# A Nanobody Against the Loops of a DUF1573 Protein

A proline, following an aspartate and a glycine in a surface loop, lay at the middle of the site addressed here. The target was a DUF1573 domain-containing protein from Lewinella sp. 4G2, possibly a single domain of it, and the binder was a 118-residue nanobody. All structures and binding effects were computed, and only experiment could confirm them.

Target sequence: MLFALLLTVISWSQQADLPVQWVGNKDVVLGTIPRGEDHTITYQFRNLTDGPLLIENVRTSCGCTSSDWEERPVAPDSFGSINVTYDSTKRGYFRKNVKVFFVGHRGGHRLSLSGFVE

Starting nanobody: QVQLVETGGGLVQPGGSLKLSCAASGSTVSSLVMGWYRQAPGKQRELVATMLDNGKTYSEDSVKGRFTISRDNAKNTVYLQMNSLKPEDTAVYYCNAYDVSRTAKSYWGQGTQVTVSS

Here is the predicted structure of the unmutated complex.
């Protein structure tokens, strides 16, 4: 019993270090989409830190994917969003990764979108 | 490590003005993301205005045109000039300093009460 209580405390500490909670799916599947239409996906996150949170950069894997986000800080416990647009010009299956970096926090947060362009 | 002291709050009539000050020690305000937040009874703490370390500023829509954030680096102090005050602006106002280094650490002052009543 004593060892189980210690493990529970350690687990709480690790979980409290995450800066954000992503709302909904980080891996968005668009299904079949028509060629040549822009498709915009909104990814939303909740700021879990006790201070303002800023998006430092959003890195996309190709020029066919672009991103847009608000430059103002996201207040504690508030929601921020990132819009990702895919320009569906190449037919067939696609899977694109998007990496989000927050000012002052190590590592990127991986998001994805996938589908099939007809 | 960083300490913040807010001053300048008080009781004021609707339409009046106040200037809040946030004196910082332990780090320079020009190297931090500085912000003013407010919390009314029963509500979540919300961002009012922020100044990024590059000098860019943002304000909440409800205070745009009425509140101005500014900085005096020589005094290591950040200000919030509040004009055309409304009863809805009644809250405890907190200064926040956000260290954008890898620690992502945030520091809060103790707060200063602003009361707008007729």
């Amino acid at each position: 019993m004593l060892f189980a209580l210690l493990l529970t405390v350690i687990s709480w500490s690790q979980q409290a270090d995450l800066p954000v909670q992503w709302v909904g799916n980080k891996d968005v599947v668009l299904g079949t989409i028509p060629r040549g239409e822009d498709h915009t996906i909104t990814y939303q996150f909740r700021n879990l830190t006790d201070g303002p949170l800023l998006i430092e950069n959003v890195r996309t894997s190709c020029g066919c994917t672009s991103s847009d986000w608000e430059e103002r800080p996201v207040a504690p416990d508030s929601f921020g969003s990132i819009n990702v647009t895919y320009d569906s010009t190449k037919r067939g299956y696609f899977r694109k990764n998007v990496k989000v970096f927050f000012v002052g926090h190590r590592g990127g947060h991986r998001l994805s979108l996938s589908g099939f362009v007809e | 490590q960083v300490q913040l002291v807010e001053t300048g709050g008080g009781l004021v009539q609707p339409g009046g003005s106040l200037k809040l000050s946030c004196a910082a020690s332990g780090s320079t305000v020009s190297s931090l993301v500085m912000g003013w937040y407010r919390q009314a009874p029963g509500k979540q703490r919300e961002l009012v205005a922020t100044m990024l370390d590059n000098g860019k500023t943002y304000s909440e829509d409800s205070v745009k045109g009425r509140f101005t954030i500014s900085r005096d680096n020589a005094k290591n102090t950040v200000y919030l000039q509040m004009n055309s005050l409304k009863p809805e602006d009644t809250a405890v106002y907190y200064c926040n300093a956000y260290d954008v280094s890898r620690t992502a650490k945030s520091y809060w002052g103790q707060g200063t009460q602003v009361t707008v009543s007729s």

Numbering ran sequentially along each chain rather than by an antibody scheme. Every replacement was made in the binder, and each trial was compared with the incumbent, the best design up to that point.

## 1. Y98→S and A104→S

In CDR3, Y98 rested on the target's P52 and hydrogen-bonded to its H105 and the backbone of its V103, while A104 touched target G104 and H105. The variant with serine at both positions was predicted to lose strength against the incumbent. It could not be placed reliably on the target, and neither replacement could be blamed alone.

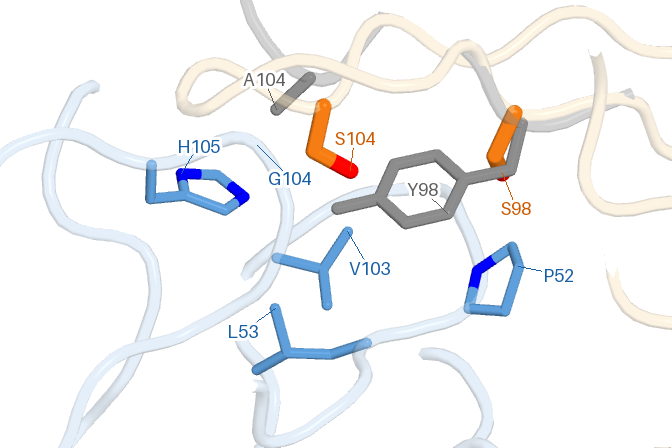
Y98→S and A104→S, laid onto the earlier pose near target P52, V103, G104 and H105, with old side chains gray, new ones orange and target residues blue. Throughout, dashed lines are the polar contacts of just the one model drawn; the text follows the consensus of the predictions, so the two can differ.

## 2. Y98→Q

The same tyrosine, reaching target P52, V103 and H105, became glutamine. Given this replacement alone, the model expected diminished binding. Again no dependable pose emerged, suggesting that the starting arrangement relied on the tyrosine's ring or hydrogen bonds.

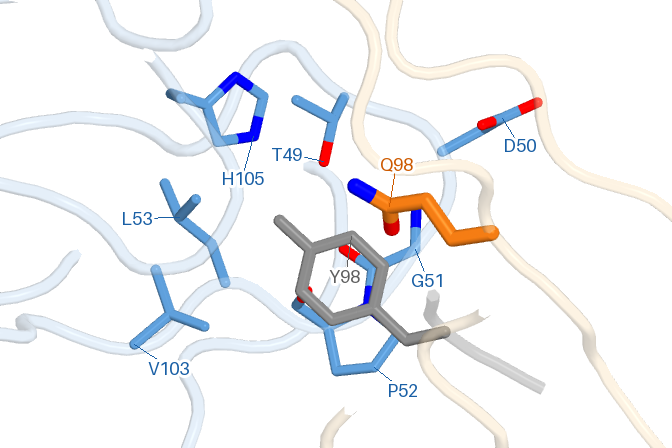
Y98→Q near target P52, V103 and H105.

## 3. D53→P

D53, in CDR2, had no consistent contact with the target. With proline there, binding was predicted to strengthen, and the variant became the incumbent.

The proline made no consistent contact either, but its surroundings shifted. Binder V33 and T50 took over from Y37 on target P52, and binder L47 reached target A75. A salt bridge from binder K56 to target E71 disappeared, as did Y98's bond to target H105. Proline restricts the backbone, so it may have acted by shaping the loop.

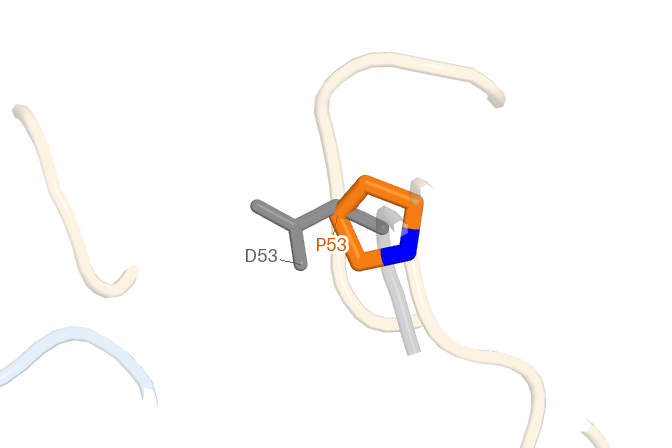
D53→P, with the old binder laid onto the new pose and no target residue close enough to draw.

## 4. L52→F and A104→Y

Binder L52 lay against target L54, and binder A104 by now only grazed target D50. The doubly substituted variant gained predicted strength over the incumbent, and both replacements were kept.

The phenylalanine spanned the target's P52, L54, P73 and V103, while the tyrosine reached its L18. Binder N54 also met target V103. Both rings plausibly covered nonpolar surface beyond the reach of the smaller residues, though their shares could not be separated here.

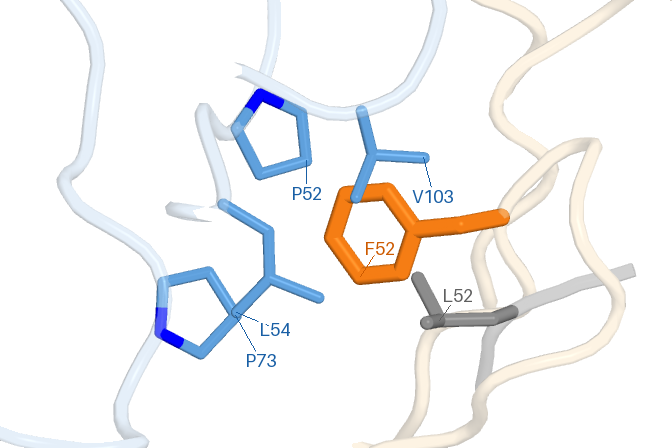
L52→F among target P52, L54, P73 and V103.

## 5. V100→L

V100, in CDR3, sat against target G104 and H105. Given leucine, the model expected weaker binding. The longer side chain found only the same partners, while binder F52 left target P52 and binder N54 left target V103. The extra bulk may have nudged CDR2 away.

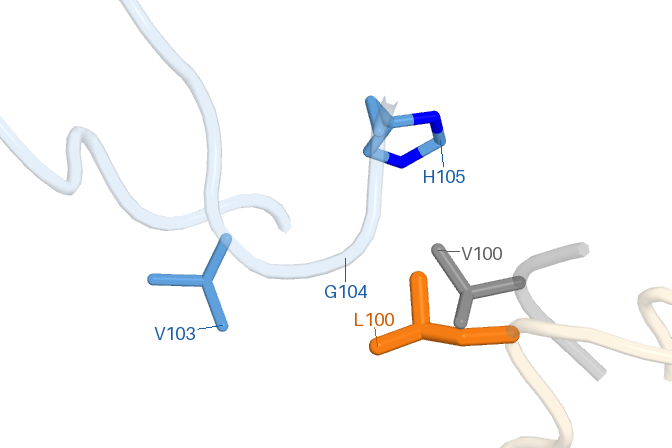
V100→L beside target V103, G104 and H105.

## 6. V100→Y and S106→W

Binder V100 touched target G104 and H105, and binder S106 hydrogen-bonded to the backbone of target D50. With both replaced, binding was predicted to weaken greatly. The tyrosine retained only G104, whereas the tryptophan kept the bond and added target G51 and P52. Crowding at either position could have outweighed that added contact.

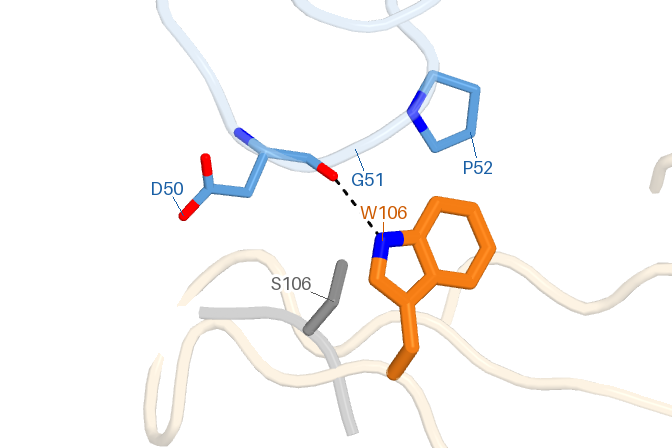
S106→W beside target D50, G51 and P52.

## 7. P53→F and Y98→H

Binder P53 brushed target V103, and binder Y98 now lay along target T49, D50 and G51. The variant's computed interaction fell far below the incumbent's, and its position on the target was uncertain. Losing the proline's restraint was one possible cause, but the histidine might equally have contributed.

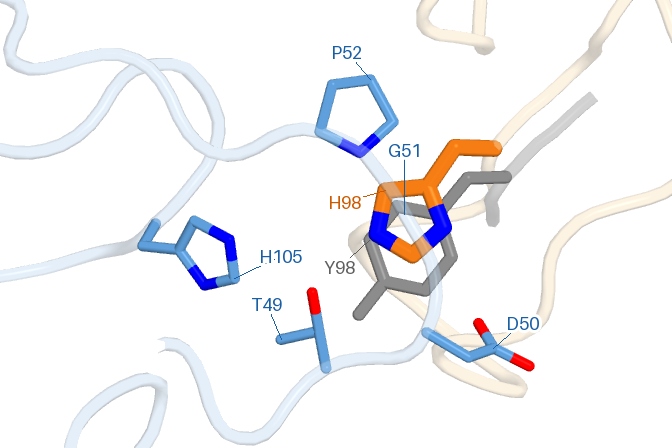
Y98→H near target T49, D50, G51 and P52.

## 8. K56→E

K56, in CDR2, leaned on target L54. Given the charge reversal, the model expected poorer binding. Glutamate kept that contact, so packing did not explain the loss. Repulsion from the target's nearby E56 was a possibility.

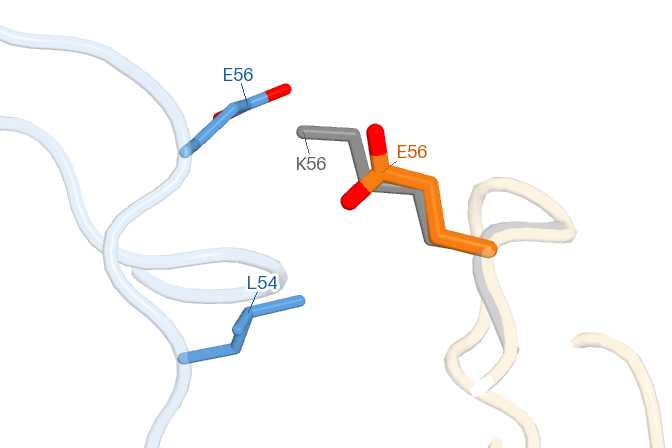
Binder K56→E near target L54 and E56.

## 9. Y98→Q

Glutamine was tried again, now replacing a tyrosine that lay on target T49, D50 and G51. Binding was predicted to strengthen, and this variant became the incumbent.

Q98 only skimmed target D50, G51 and P52. Meanwhile binder T50 regained target P52, and binder Y58 exchanged target R72 for L54 and the backbone of E71. The replacement that had cost predicted binding in trial 2 now helped, perhaps because the rings at binder positions 52 and 104 held the interface and a slimmer residue let it settle.

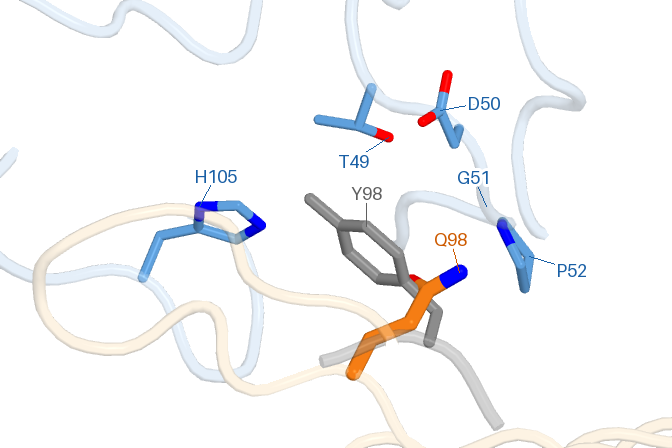
Y98→Q beside target D50, G51 and P52.

## 10. Y58→F and Q98→M

Y58, in CDR2, touched target L54, E71 and P73 and hydrogen-bonded to the E71 backbone. Binder Q98 had only glancing contact with target D50, G51 and P52. The variant carrying both replacements gained predicted strength and took over as incumbent.

F58 kept L54 and P73 but gave up E71, and M98 settled along target T49, D50 and G51. Binder V33, P53 and Y104 picked up target P52, G104 and L18, respectively. Both replacements removed polar groups, which are costly to bury, but neither was tested alone.

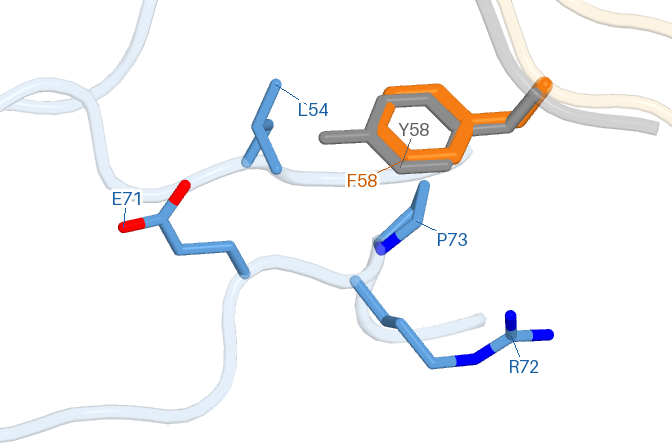
Y58→F near target L54, E71, R72 and P73.

## 11. F58→I

Binder F58 covered target L54 and P73. Given isoleucine, the model expected sharply diminished binding. The same partners remained, and binder K64 even moved away from the like-charged target R72, so the contacts offered little explanation. A flat ring may have fitted this surface better than a branched chain.

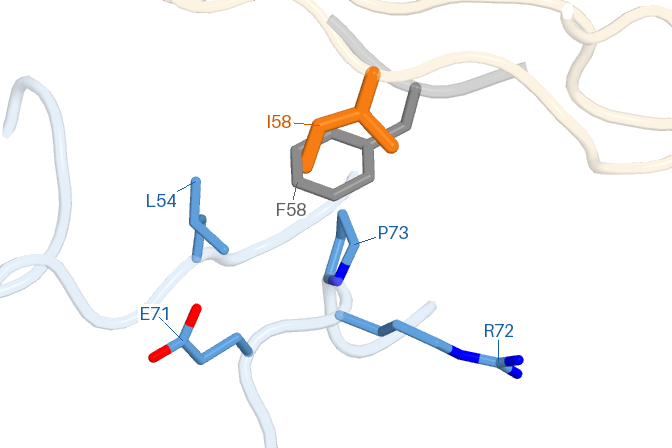
F58→I beside target L54 and P73.

## 12. T50→I

Binder T50 rested on target P52. With isoleucine in its place, binding was predicted to weaken. The contact persisted and nothing new appeared. The cause was unclear, although the spot may have favored threonine's smaller size or its hydroxyl.

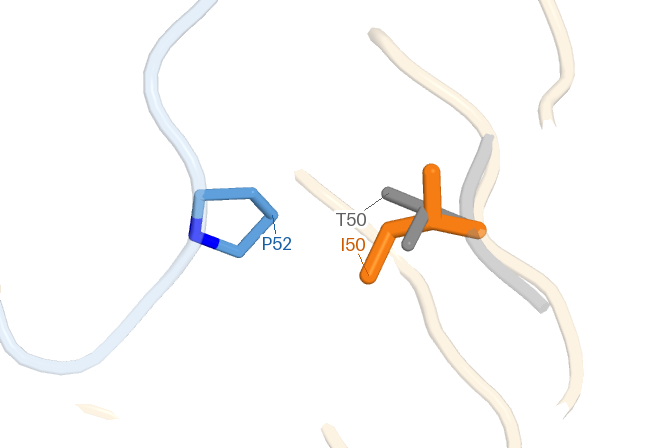
Binder T50→I against target P52.

## 13. Y104→A

Binder Y104 by now touched the target's D17, L18, P19, T49 and H105, and shared a backbone-to-backbone hydrogen bond with its D50. The alanine variant lost predicted strength against the incumbent. Only a faint contact with D50 survived at this position, supporting a role for the ring in bridging several target loops.

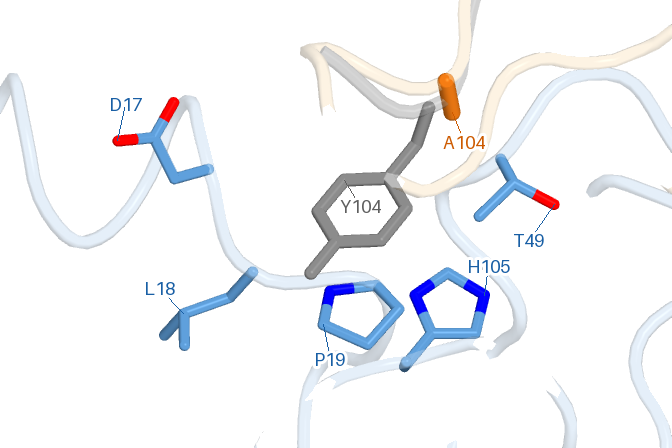
Y104→A near target D17, L18, P19, T49 and H105.

## 14. F52→Y

Binder F52 nestled among the target's P52, L53, L54, P73 and V103. Given an added hydroxyl, the model expected reduced binding. Tyrosine formed a hydrogen bond to the backbone of target P52 but lost L53 and P73. In this nonpolar patch, the bond apparently did not repay the lost packing.

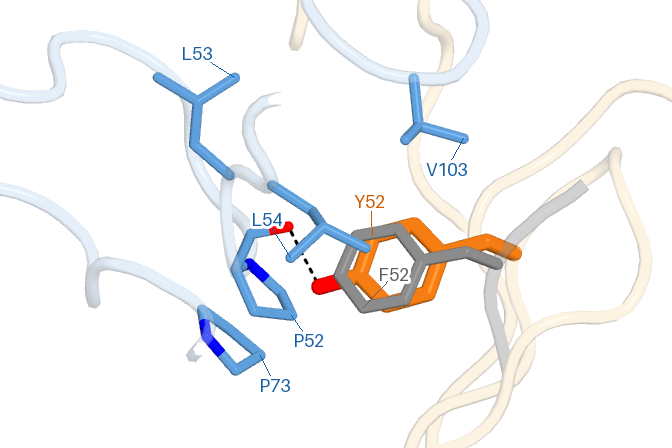
Binder F52→Y among target P52, L53, L54, P73 and V103.

## 15. V33→I and F58→Y

V33, in CDR1, touched target P52, and binder F58 lay on target L54 and P73. With both replaced, binding was predicted to weaken markedly. Isoleucine stayed on P52, while tyrosine traded L54 for target R72, and binder N54 lost target V103. Either the extra bulk or the restored hydroxyl could have disturbed the fit.

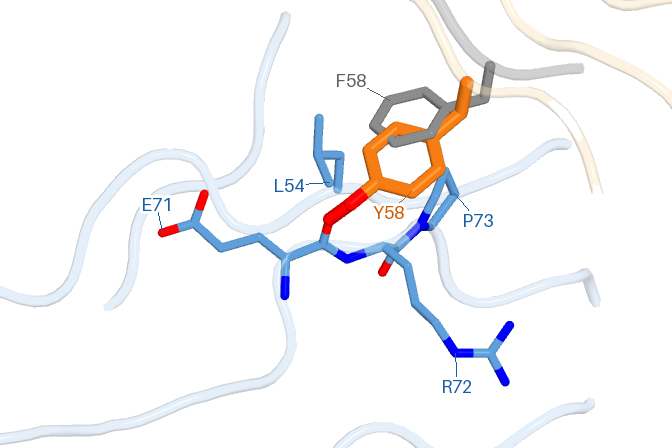
F58→Y near target L54, R72 and P73.

## 16. Y104→F

Binder Y104 bridged target D17, L18, P19, T49 and H105. The phenylalanine variant roughly matched the incumbent's predicted strength, and the tyrosine stayed. Phenylalanine kept all those partners except D17, along with the backbone bond to target D50. The ring therefore seemed to matter more than its hydroxyl.

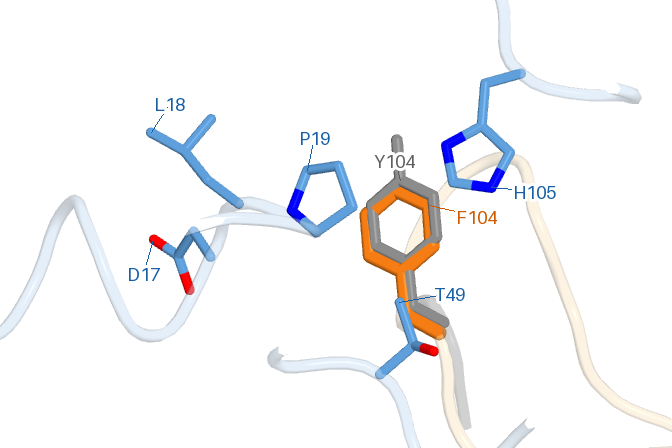
Y104→F among target D17, L18, P19, T49 and H105.

## 17. S106→Y

Binder S106 hydrogen-bonded to target D50 through the backbone. Given tyrosine, the model expected weaker binding. The new residue both bonded to D50 and lay against it, but binder V33, P53 and M98 lost target P52, G104 and T49, respectively. As may have happened with tryptophan in trial 6, a large ring here seemed to unsettle the fit.

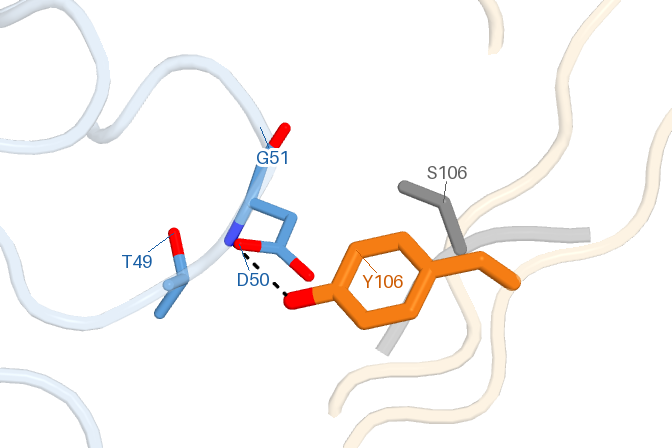
S106→Y beside target T49, D50 and G51.

## 18. R102→K and Y104→W

R102, in CDR3, grazed target D17, while binder Y104 spanned target D17, L18, P19, T49 and H105. With both replaced, binding was predicted to weaken. Lysine made no lasting contact, whereas tryptophan kept all the tyrosine's partners and added a hydrogen bond to H105. The contacts did not readily explain the loss, which could have come from either replacement.

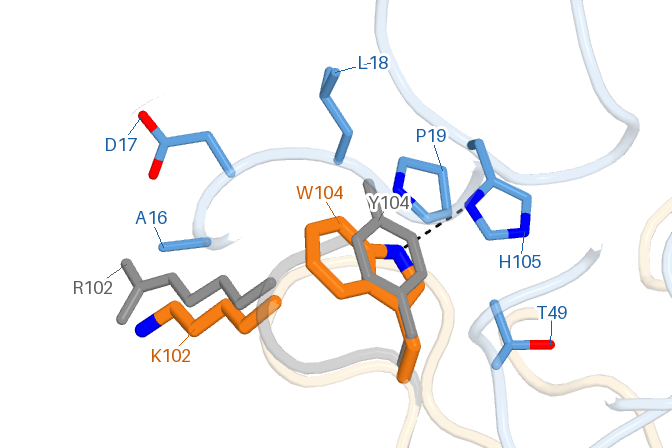
R102→K and Y104→W near target D17, L18, P19, T49 and H105.

## 19. Y104→R

Binder Y104, seated between the target's D17–P19 stretch, T49 and H105, became arginine. The variant's computed interaction lost strength against the incumbent. Arginine bonded to the backbone of target A16 but abandoned the ring's contacts and the bond to target D50. A flexible, charged chain apparently could not stand in for aromatic packing.

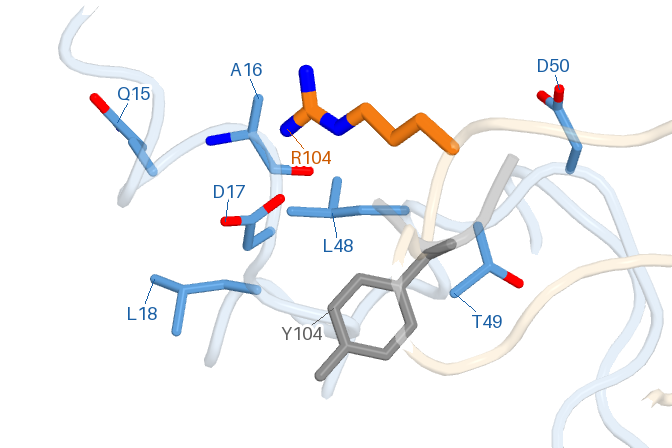
Y104→R near target A16, D17, L18, T49 and D50.

## The resulting design

The best design was that of trial 10, which differed from the start by L52→F, D53→P, Y58→F, Y98→M and A104→Y. Its interface was modelled with confidence, and it was predicted to bind far better than the starting nanobody.

Final nanobody: QVQLVETGGGLVQPGGSLKLSCAASGSTVSSLVMGWYRQAPGKQRELVATMFPNGKTFSEDSVKGRFTISRDNAKNTVYLQMNSLKPEDTAVYYCNAMDVSRTYKSYWGQGTQVTVSS

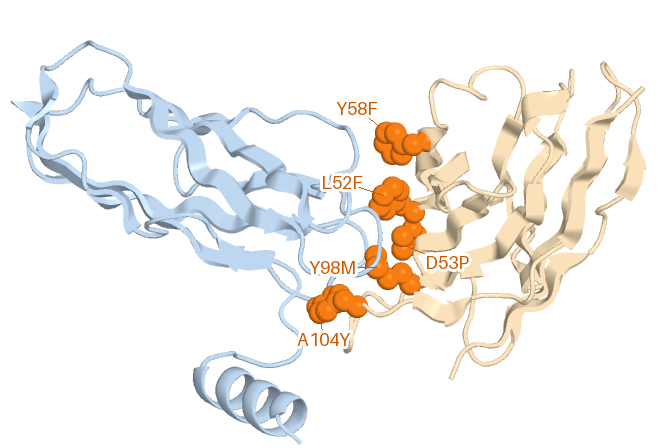
The final complex, with the target pale blue, the binder pale orange and the side chains that differ from the start as orange spheres.

## What the target favored

The predictions favored aromatic rings at three binder positions. Phenylalanine at 52 covered the target's patch of P52, L53, L54, P73 and V103, and phenylalanine at 58 extended that cover over L54 and P73. Tyrosine or phenylalanine at 104 joined target L18 and P19 to T49 and H105, with its backbone bonded to target D50.

Around these rings, the model preferred proline at binder position 53, probably for loop shape. Once the rings were present, it accepted a flexible residue at 98, with methionine along target T49–G51 in the best design. Compact residues suited the remaining spots: binder V33 and T50 on target P52, V100 on target G104 and H105, and S106 beside target D50.

The predictions argued against enlarging those compact residues, although some enlargements were tested only in pairs. They also disfavored a hydroxyl on the binder's ring at 52, glutamate at 56, isoleucine at 58, and alanine or arginine at 104. New hydrogen bonds did not reliably improve predicted binding, and the value of a replacement, as position 98 showed, depended on the design that received it.